The starting design is a nanobody directed against a DUF488 domain-containing protein. All structures and binding effects described here are calculated, and none has been measured.

Target: MVRIKRMYDPPEPGDGRRLLTDRLWPRGMTKEAARIDDWIKELAPSTELRTWFGHDPARWDEFKARYKEELQAKADLLAKLRAEAKKGTITLLFAARDTEHNNAVVLKEMLE

Starting design: EVQLVESGGGLVQAGGSLRLSCVASGITIEGEFLAWYRQPPGNERDWVATIEDDETYYADSVKGRFTVSRDNAKNTLYLQMNSLEPEDTATYYCWDDQEEIWGQGTLVTVSS

The predicted pose of the binder on its target:
């Protein structure tokens, strides 16, 4: 099972493996409070794509298409995460304020 | 509490140079994703330059003329603007990606 969750929301037992998929560490979070199991920077969108997107919901459909294209180079890593999600819960963590238009939403689509 | 304050704008002759500053308070900018945007009179806000960690990115219209940098000790983002053209006339804004905030802007006017 794949879940997504904002990094600033409290960890819960049902989160399973907690995976940070942003390129940068969320401000103000300690590693102790975050309780992440892994930080997978390689799955984050490129800086160029993030700059173009600018958190603008009007650009969401094109952002998803371009980000999925970038993720084709990461097929082996995505396959490992899919196998993990079949065995248990993984939770993709993100820092963005928009919970509907962020990289973790796209990753969840790719892993399901 | 979180603020970005731009300064260094003014009137400059075509071919001249200016350095804009963006002082951040309430957040640390080291290693972070920050950007400069500009809004020409009567137009929409356009992306100018981005810095993420030590990597820099530029709009085609400013490549080779503008340089974005940061001073971590002063918690300040800079935009060095050389070979200024009348088309560079705009209010320049600093942007912090994680907080999703703008500064108040600083006006740059380039006269021919």
């Amino acid at each position: 099972m794949v879940r997504i969750k904002r990094m600033y929301d409290p960890p819960e037992p049902g989160d399973g493996r907690r995976l940070l998929t942003d390129r940068l560490w969320p401000r103000g979070m300690t590693k102790e409070a975050a309780r992440i199991d892994d930080w997978i920077k390689e799955l984050a969108p490129s800086t160029e794509l993030r700059t173009w997107f600018g958190h603008d919901p009007a650009r969401w459909d094109e952002f998803k298409a371009r980000y999925k294209e970038e993720l084709q180079a990461k097929a082996d890593l995505l396959a490992k995460l899919r196998a993990e999600a079949k065995k248990g819960t993984i939770t993709l963590l993100f820092a963005a304020r928009d919970t509907e238009h962020n990289n973790a939403v796209v990753l969840k689509e790719m892993l399901e | 509490e979180v603020q970005l304050v731009e300064s260094g704008g003014g009137l400059v002759q075509a071919g001249g140079s200016l350095r804009l500053s963006c002082v951040a308070s309430g957040i640390t900018i080291e290693g972070e994703f920050l950007a400069w945007y500009r809004q020409p009179p009567g137009n929409e806000r356009d992306w100018v330059a981005t810095i993420e960690d030590d990597e820099t990115y530029y709009a085609d219209s400013v490549k080779g003329r503008f340089t974005v940098s940061r001073d971590n000790a002063k918690n300040t983002l800079y935009l060095q603007m050389n070979s200024l053209e009348p088309e560079d006339t705009a209010t320049y804004y600093c942007w912090d990606d994680q907080e999703e905030i703008w500064g108040q802007g600083t006006l740059v006017t380039v006269s021919s």

Residues are numbered sequentially along each chain, without an antibody numbering scheme. The nanobody sits on a short target helix, spanning T47 to W52, and on nearby loops rich in arginine. It meets these positive charges with acidic side chains: binder E32 and D96 pair with target R27, binder E52 with target R23 and R50, binder D97 with target R50, and binder E99 with target R97. The binder's F33, W47 and Y57 rest against the helix. Each new design is compared with the best so far, called the working design.

## Design 1: positions 31, 33 and 52

The mutations are G to N at position 31, F to Y at 33 and E to D at 52. In CDR1, G31 grazes target L24, and F33 lies against target T47, R50 and T51. In CDR2, E52 forms its two salt bridges and hydrogen-bonds to target T47.

The combination is predicted to destabilize the complex, and it yields no reliable pose. Aspartate keeps the charge but is one carbon shorter, so it may struggle to reach both arginines.

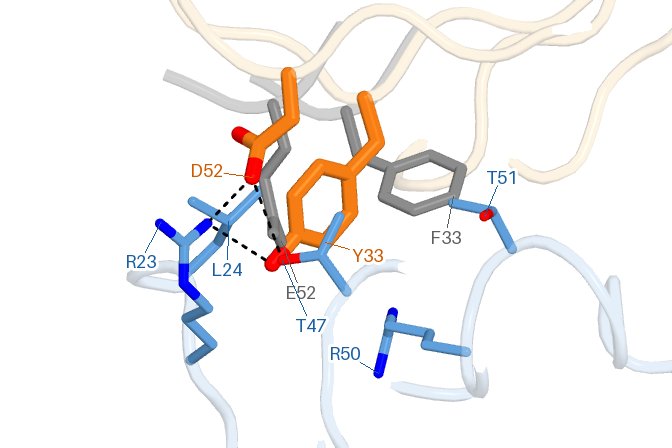
F to Y at 33 and E to D at 52 near target R23, T47 and R50, with old side chains gray, new ones orange and target residues blue. These views use one predicted model apiece and draw its polar contacts as dashes; the discussion ignores those that don't recur across predictions.

## Design 2: positions 29, 33 and 99

This design changes I to L at position 29, F to K at 33 and E to A at 99. I29 has no lasting contact, F33 covers the helix, and E99, in CDR3, pairs with target R97.

A large predicted loss follows, with no dependable placement. Lysine may be repelled by target R50, while alanine removes a negative charge.

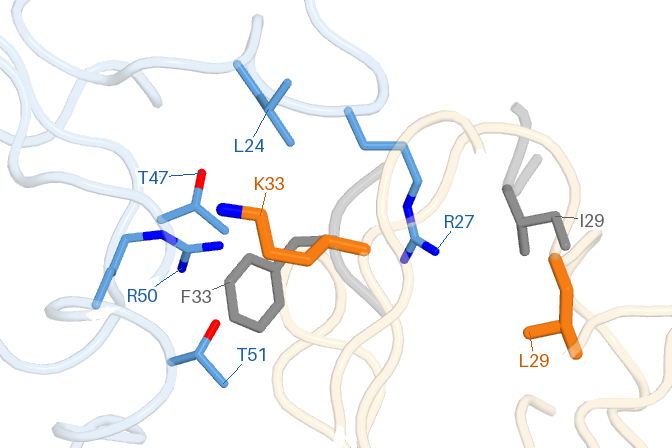
F to K at 33 and I to L at 29, with target R27, T47, R50 and T51.

## Design 3: positions 28 and 33

Two CDR1 mutations come together: T to Y at position 28 and F to A at 33. T28 makes a backbone hydrogen bond to target R27, and F33 presses on the helix.

The pair is predicted to stabilize the complex, and this becomes the working design. Y28 makes no steady contact, and A33 only brushes target L24 and R50. New contacts arise in the framework: binder R45 and D46 engage target R59, and binder W47 meets target E48. Around target R27, binder Q98 lets go and E32 loses its packing, while E99 now forms a salt bridge there. Removing the phenyl ring may let the nanobody settle differently, though neither mutation is tested alone.

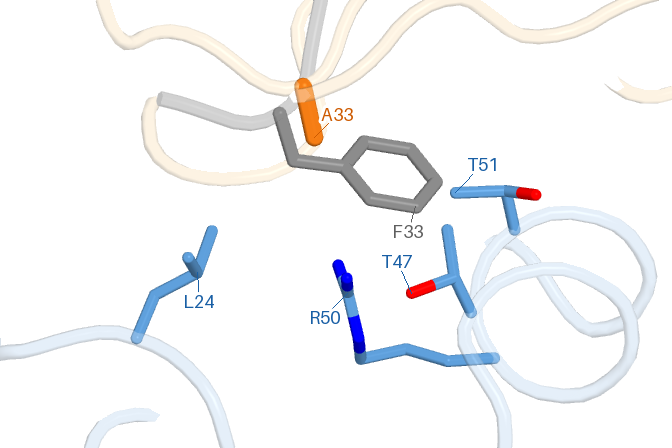
F to A at 33, with target L24, T47, R50 and T51.

## Design 4: positions 97 and 100

In CDR3, the mutations are D to N at position 97 and E to I at 100. D97 pairs with target R50. E100 lies against target H55 and R97 and hydrogen-bonds to the latter's backbone.

The predicted loss is large, and the pose becomes uncertain. Asparagine cannot form a salt bridge, and isoleucine's side chain cannot accept a hydrogen bond, so either could be responsible.

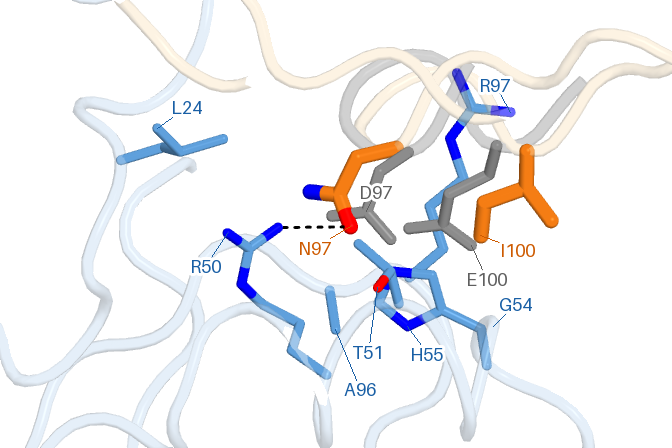
D to N at 97 and E to I at 100, with target R50, H55 and R97.

## Design 5: positions 32, 58 and 95

Here the mutations are E to Q at position 32, Y to G at 58 and W to M at 95. E32 pairs with target R27, Y58 skims target E48, and W95 covers target G54 and H55.

These changes are predicted to destabilize the complex strongly, leaving its arrangement unresolved. Losing both a salt bridge and tryptophan's broad packing surface is a plausible cause.

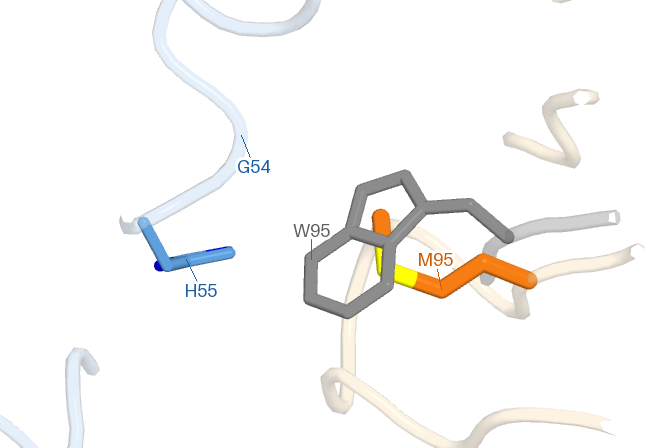
W to M at 95, with target G54 and H55.

## Design 6: positions 50, 57 and 97

This design combines T to L at position 50, Y to M at 57 and D to E at 97. T50 hydrogen-bonds to target T51, Y57 rests on target T47, and D97 pairs with target R50.

The result is a large predicted loss without a trustworthy pose. Glutamate preserves the charge, so its extra length may matter, as may the reshaped CDR2 surface.

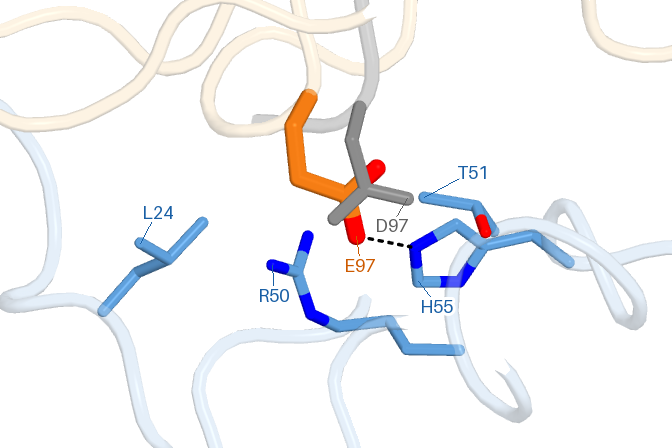
D to E at 97, with target R50, T51 and H55.

## Design 7: positions 57 and 58

Neighbouring tyrosines change, Y to G at position 57 and Y to N at 58. The first packs against target T47, and the second lightly touches target E48.

Together they bring a large predicted loss, and no clear pose emerges. Removing both rings probably uncovers this end of the helix, and glycine may also loosen the binder's strand.

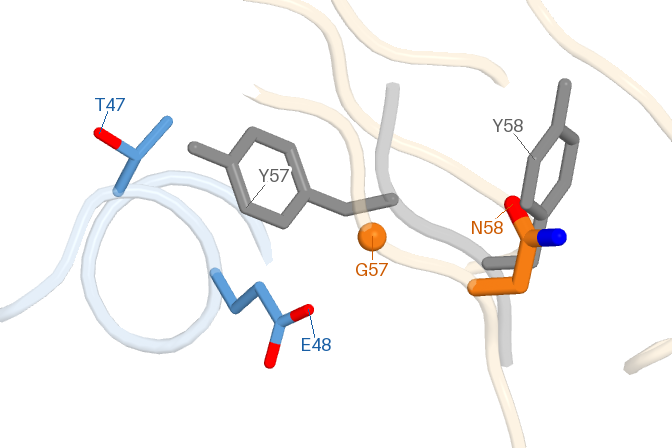
Y to G at 57 and Y to N at 58, with target T47 and E48.

## Design 8: positions 52, 97 and 99

Three acidic residues change: E to D at position 52, D to Q at 97 and E to K at 99. Between them, they form salt bridges to target R23, R50 and R27.

The set is predicted to destabilize the complex greatly, and the nanobody cannot be placed reliably. Shortening one acid, neutralizing another and reversing the third likely weakens the match to the arginines.

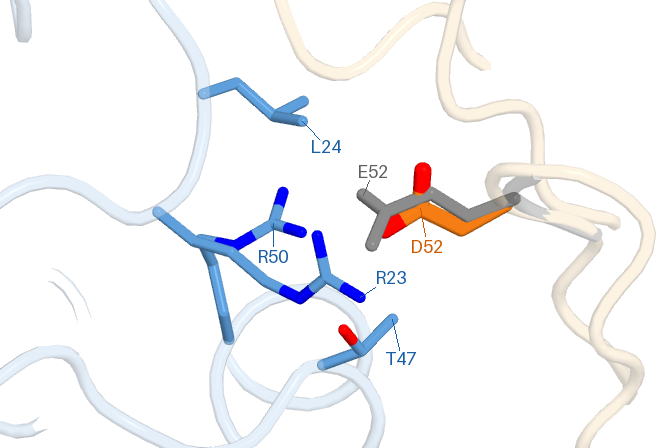
E to D at 52, overlaid on the earlier design's pose, with target R23, L24, T47 and R50.

## Design 9: positions 33 and 52

The mutations are A to T at position 33 and E to F at 52. A33 barely reaches target L24 and R50, while E52 bridges target R23 and R50.

A large predicted loss results, with the binding geometry in doubt. Phenylalanine supplies neither charge nor hydrogen bonding, and threonine may add crowding nearby.

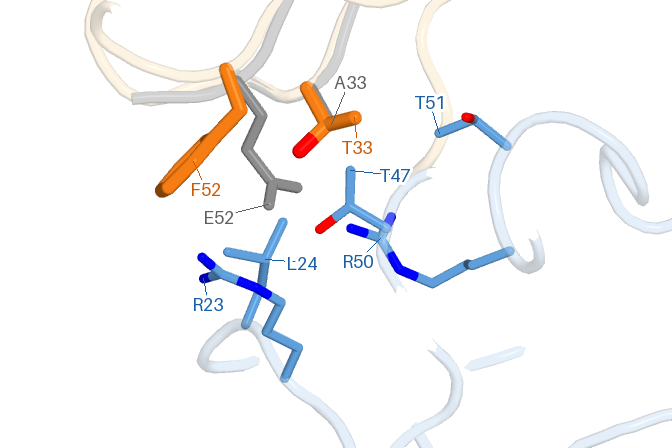
E to F at 52 and A to T at 33, overlaid on the earlier design's pose, with target R23, T47 and R50.

## Design 10: positions 50, 55 and 97

This design carries T to N at position 50, E to T at 55 and D to E at 97. T50 contacts target T51, E55 has no regular partner, and D97 pairs with target R50.

The predicted loss is large, and no pose is convincing. Design 6 shares the glutamate at 97, hinting that length matters there, but both designs also alter position 50.

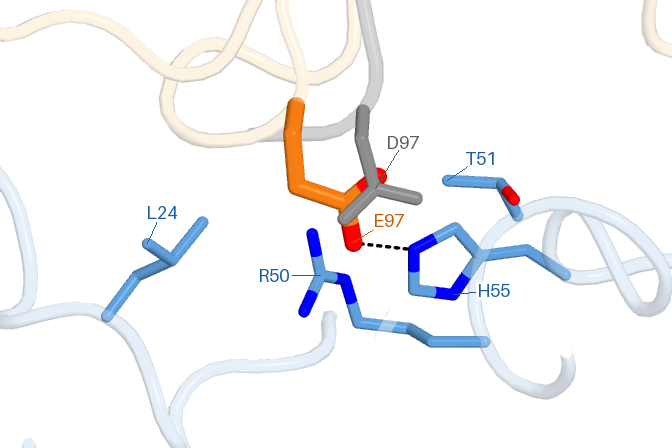
D to E at 97, with target L24, R50, T51 and H55.

## Design 11: positions 57, 97 and 99

The mutations are Y to R at position 57, D to R at 97 and E to D at 99. These binder residues contact target T47, R50 and R27, respectively.

They are predicted to destabilize the complex severely, leaving no credible pose. Two added arginines face an already positive surface, making repulsion likely, especially at target R50.

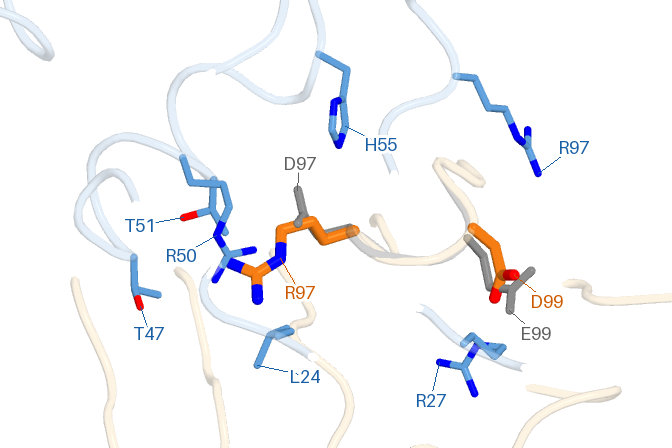
E to D at 99 and D to R at 97, overlaid on the earlier design's pose, with target R27, R50 and R97.

## Design 12: positions 52, 97 and 98

This design changes E to Y at position 52, D to N at 97 and Q to M at 98. E52 and D97 both pair with target R50. Q98 lies against target L24 and hydrogen-bonds to the backbone of target W25.

The outcome is a large predicted loss and an undetermined pose. Target R50 loses both acidic partners, which probably contributes, and methionine is a poor hydrogen-bonding substitute for glutamine.

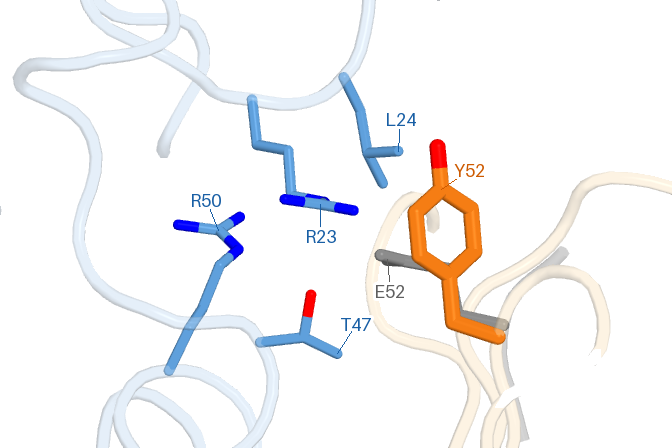
E to Y at 52, with target R23, L24, T47 and R50.

## Design 13: positions 27, 50 and 99

The mutations are I to D at position 27, T to I at 50 and E to T at 99. I27 now has no steady contact, and T50 hydrogen-bonds to target T51. E99 pairs with target R27 and makes a backbone hydrogen bond to target R97.

A large predicted gain makes this the working design, carrying all three mutations forward. Binder D27 forms a backbone hydrogen bond to target R27, and binder I29 and E32 now pack against that arginine. I50 keeps the packing on target T51 without the hydrogen bond. T99 gives up the salt bridge but retains its other contacts.

CDR1 may now enclose target R27 better, while isoleucine, branched like threonine, may suit the methyl group of target T51. The separate contributions are unknown.

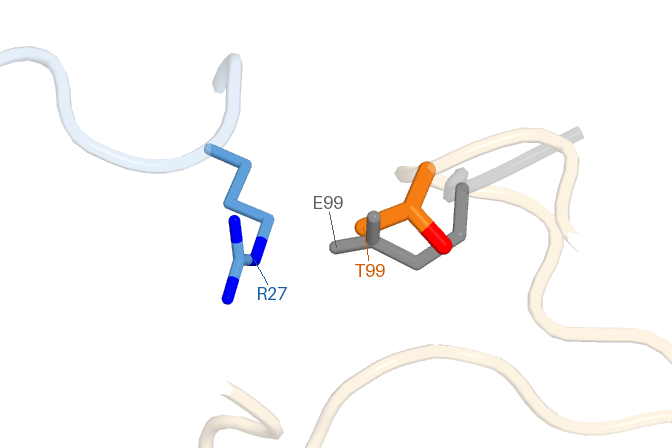
E to T at 99, with target R27.

## Design 14: positions 27, 52 and 98

This design combines D to I at position 27, E to D at 52 and Q to G at 98. D27 contacts target R27, E52 bridges target R23 and R50, and Q98 touches target L24 and W25.

The combination is predicted to destabilize the complex markedly, and its pose is unreliable. Glycine removes the packing on target L24, possibly compounding the shorter reach at 52.

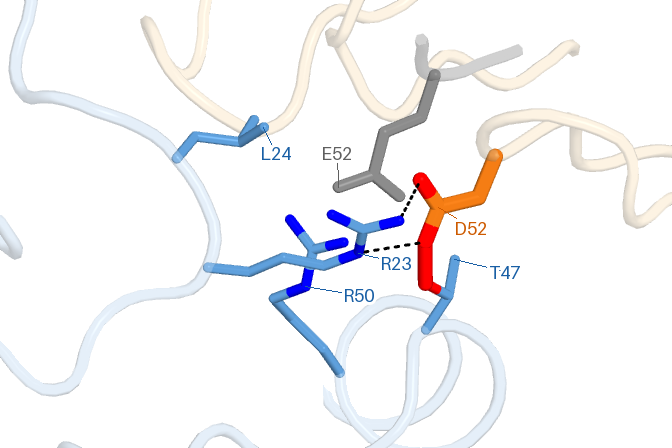
E to D at 52, with target R23, L24, T47 and R50.

## Design 15: positions 52, 97 and 100

The mutations are E to W at position 52, D to Y at 97 and E to S at 100. E52 and D97 share target R50, and E100 contacts target H55 and R97.

The predicted loss is large, with no well-defined pose. Aromatic rings can stack on arginine, but here they apparently cannot make up for three lost acids.

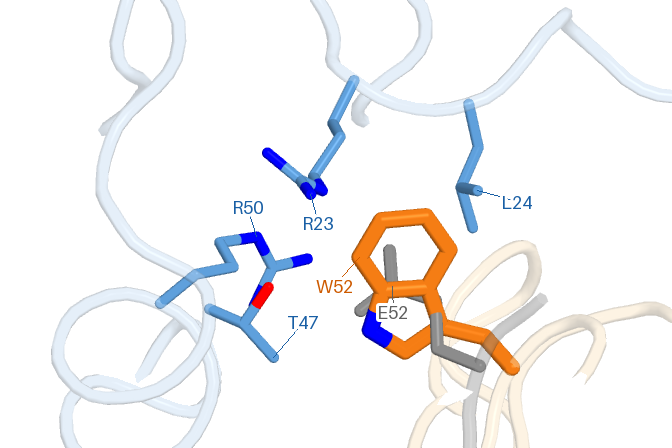
E to W at 52, with target R23, L24, T47 and R50.

## Design 16: positions 27, 32 and 98

Here the changes are D to Y at position 27, E to W at 32 and Q to T at 98. D27 and E32 engage target R27, while Q98 reaches the backbone of target W25.

A large predicted loss follows, and the placement is uncertain. Bulky rings replace two acids beside target R27, and threonine may be too short to reach target W25.

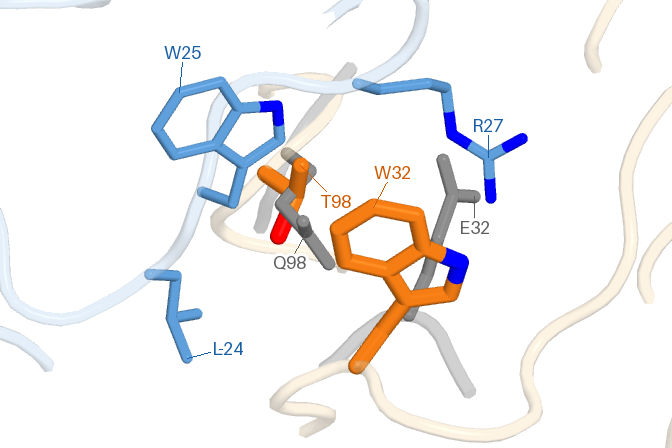
Q to T at 98 and E to W at 32, with target L24, W25 and R27.

## Design 17: positions 27, 50 and 52

The mutations are D to I at position 27, I to T at 50 and E to D at 52. These binder residues contact target R27, T51 and the R23 and R50 pair, respectively.

The design is predicted to destabilize the complex substantially and has no dependable pose. The first two mutations restore residues that supported a pose earlier, which casts suspicion on the shortened acid at 52.

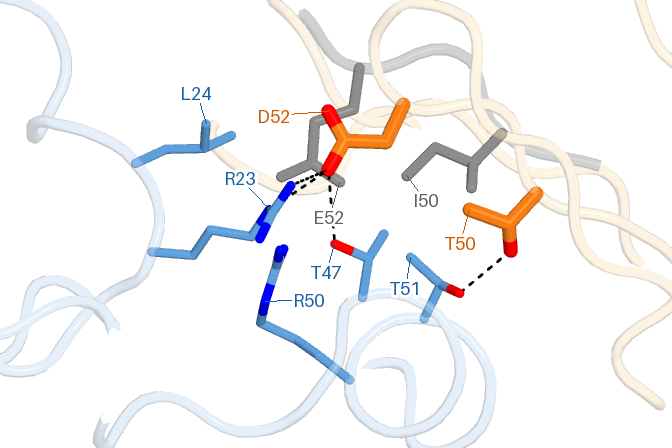
E to D at 52 and I to T at 50, with target R23, T47, R50 and T51.

## What the target favors

The best overall is design 13, with a confidently modelled interface and a large predicted gain over the start. It carries D27, Y28, A33, I50 and T99.

Final design: EVQLVESGGGLVQAGGSLRLSCVASGDYIEGEALAWYRQPPGNERDWVAIIEDDETYYADSVKGRFTVSRDNAKNTLYLQMNSLEPEDTATYYCWDDQTEIWGQGTLVTVSS

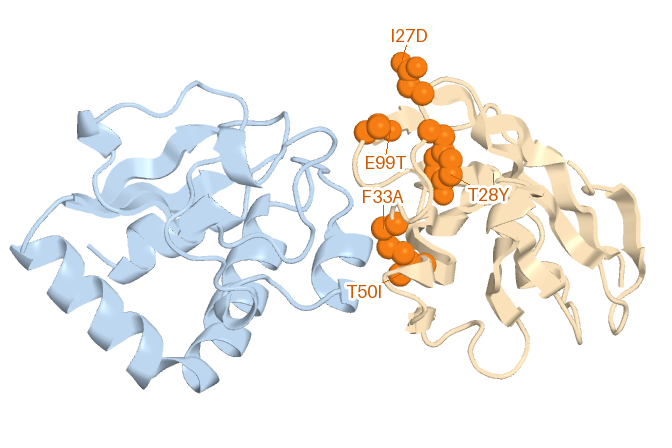
The final complex, with the target pale blue, the binder pale orange and side chains that differ from the start as orange spheres.

The predictions favor acids of the right length facing the target's arginines: binder E52 at target R23 and R50, binder D97 at target R50, binder E32 at target R27, and binder D46 at target R59. Every design that replaces E52 or D97 shows a predicted loss, even when the charge is kept, although other mutations always accompany the change. Not every salt bridge is needed, since threonine serves at binder position 99.

Along the helix, the favored binder has a small side chain at 33, isoleucine at 50 and aromatic residues at 47 and 57. Beside the target loops, it keeps W95 against target H55, Q98 at the backbone of target W25, and E100 at target R97. The predictions argue against adding positive charge, exchanging the key acids for bulky rings, or stripping away the aromatic packing.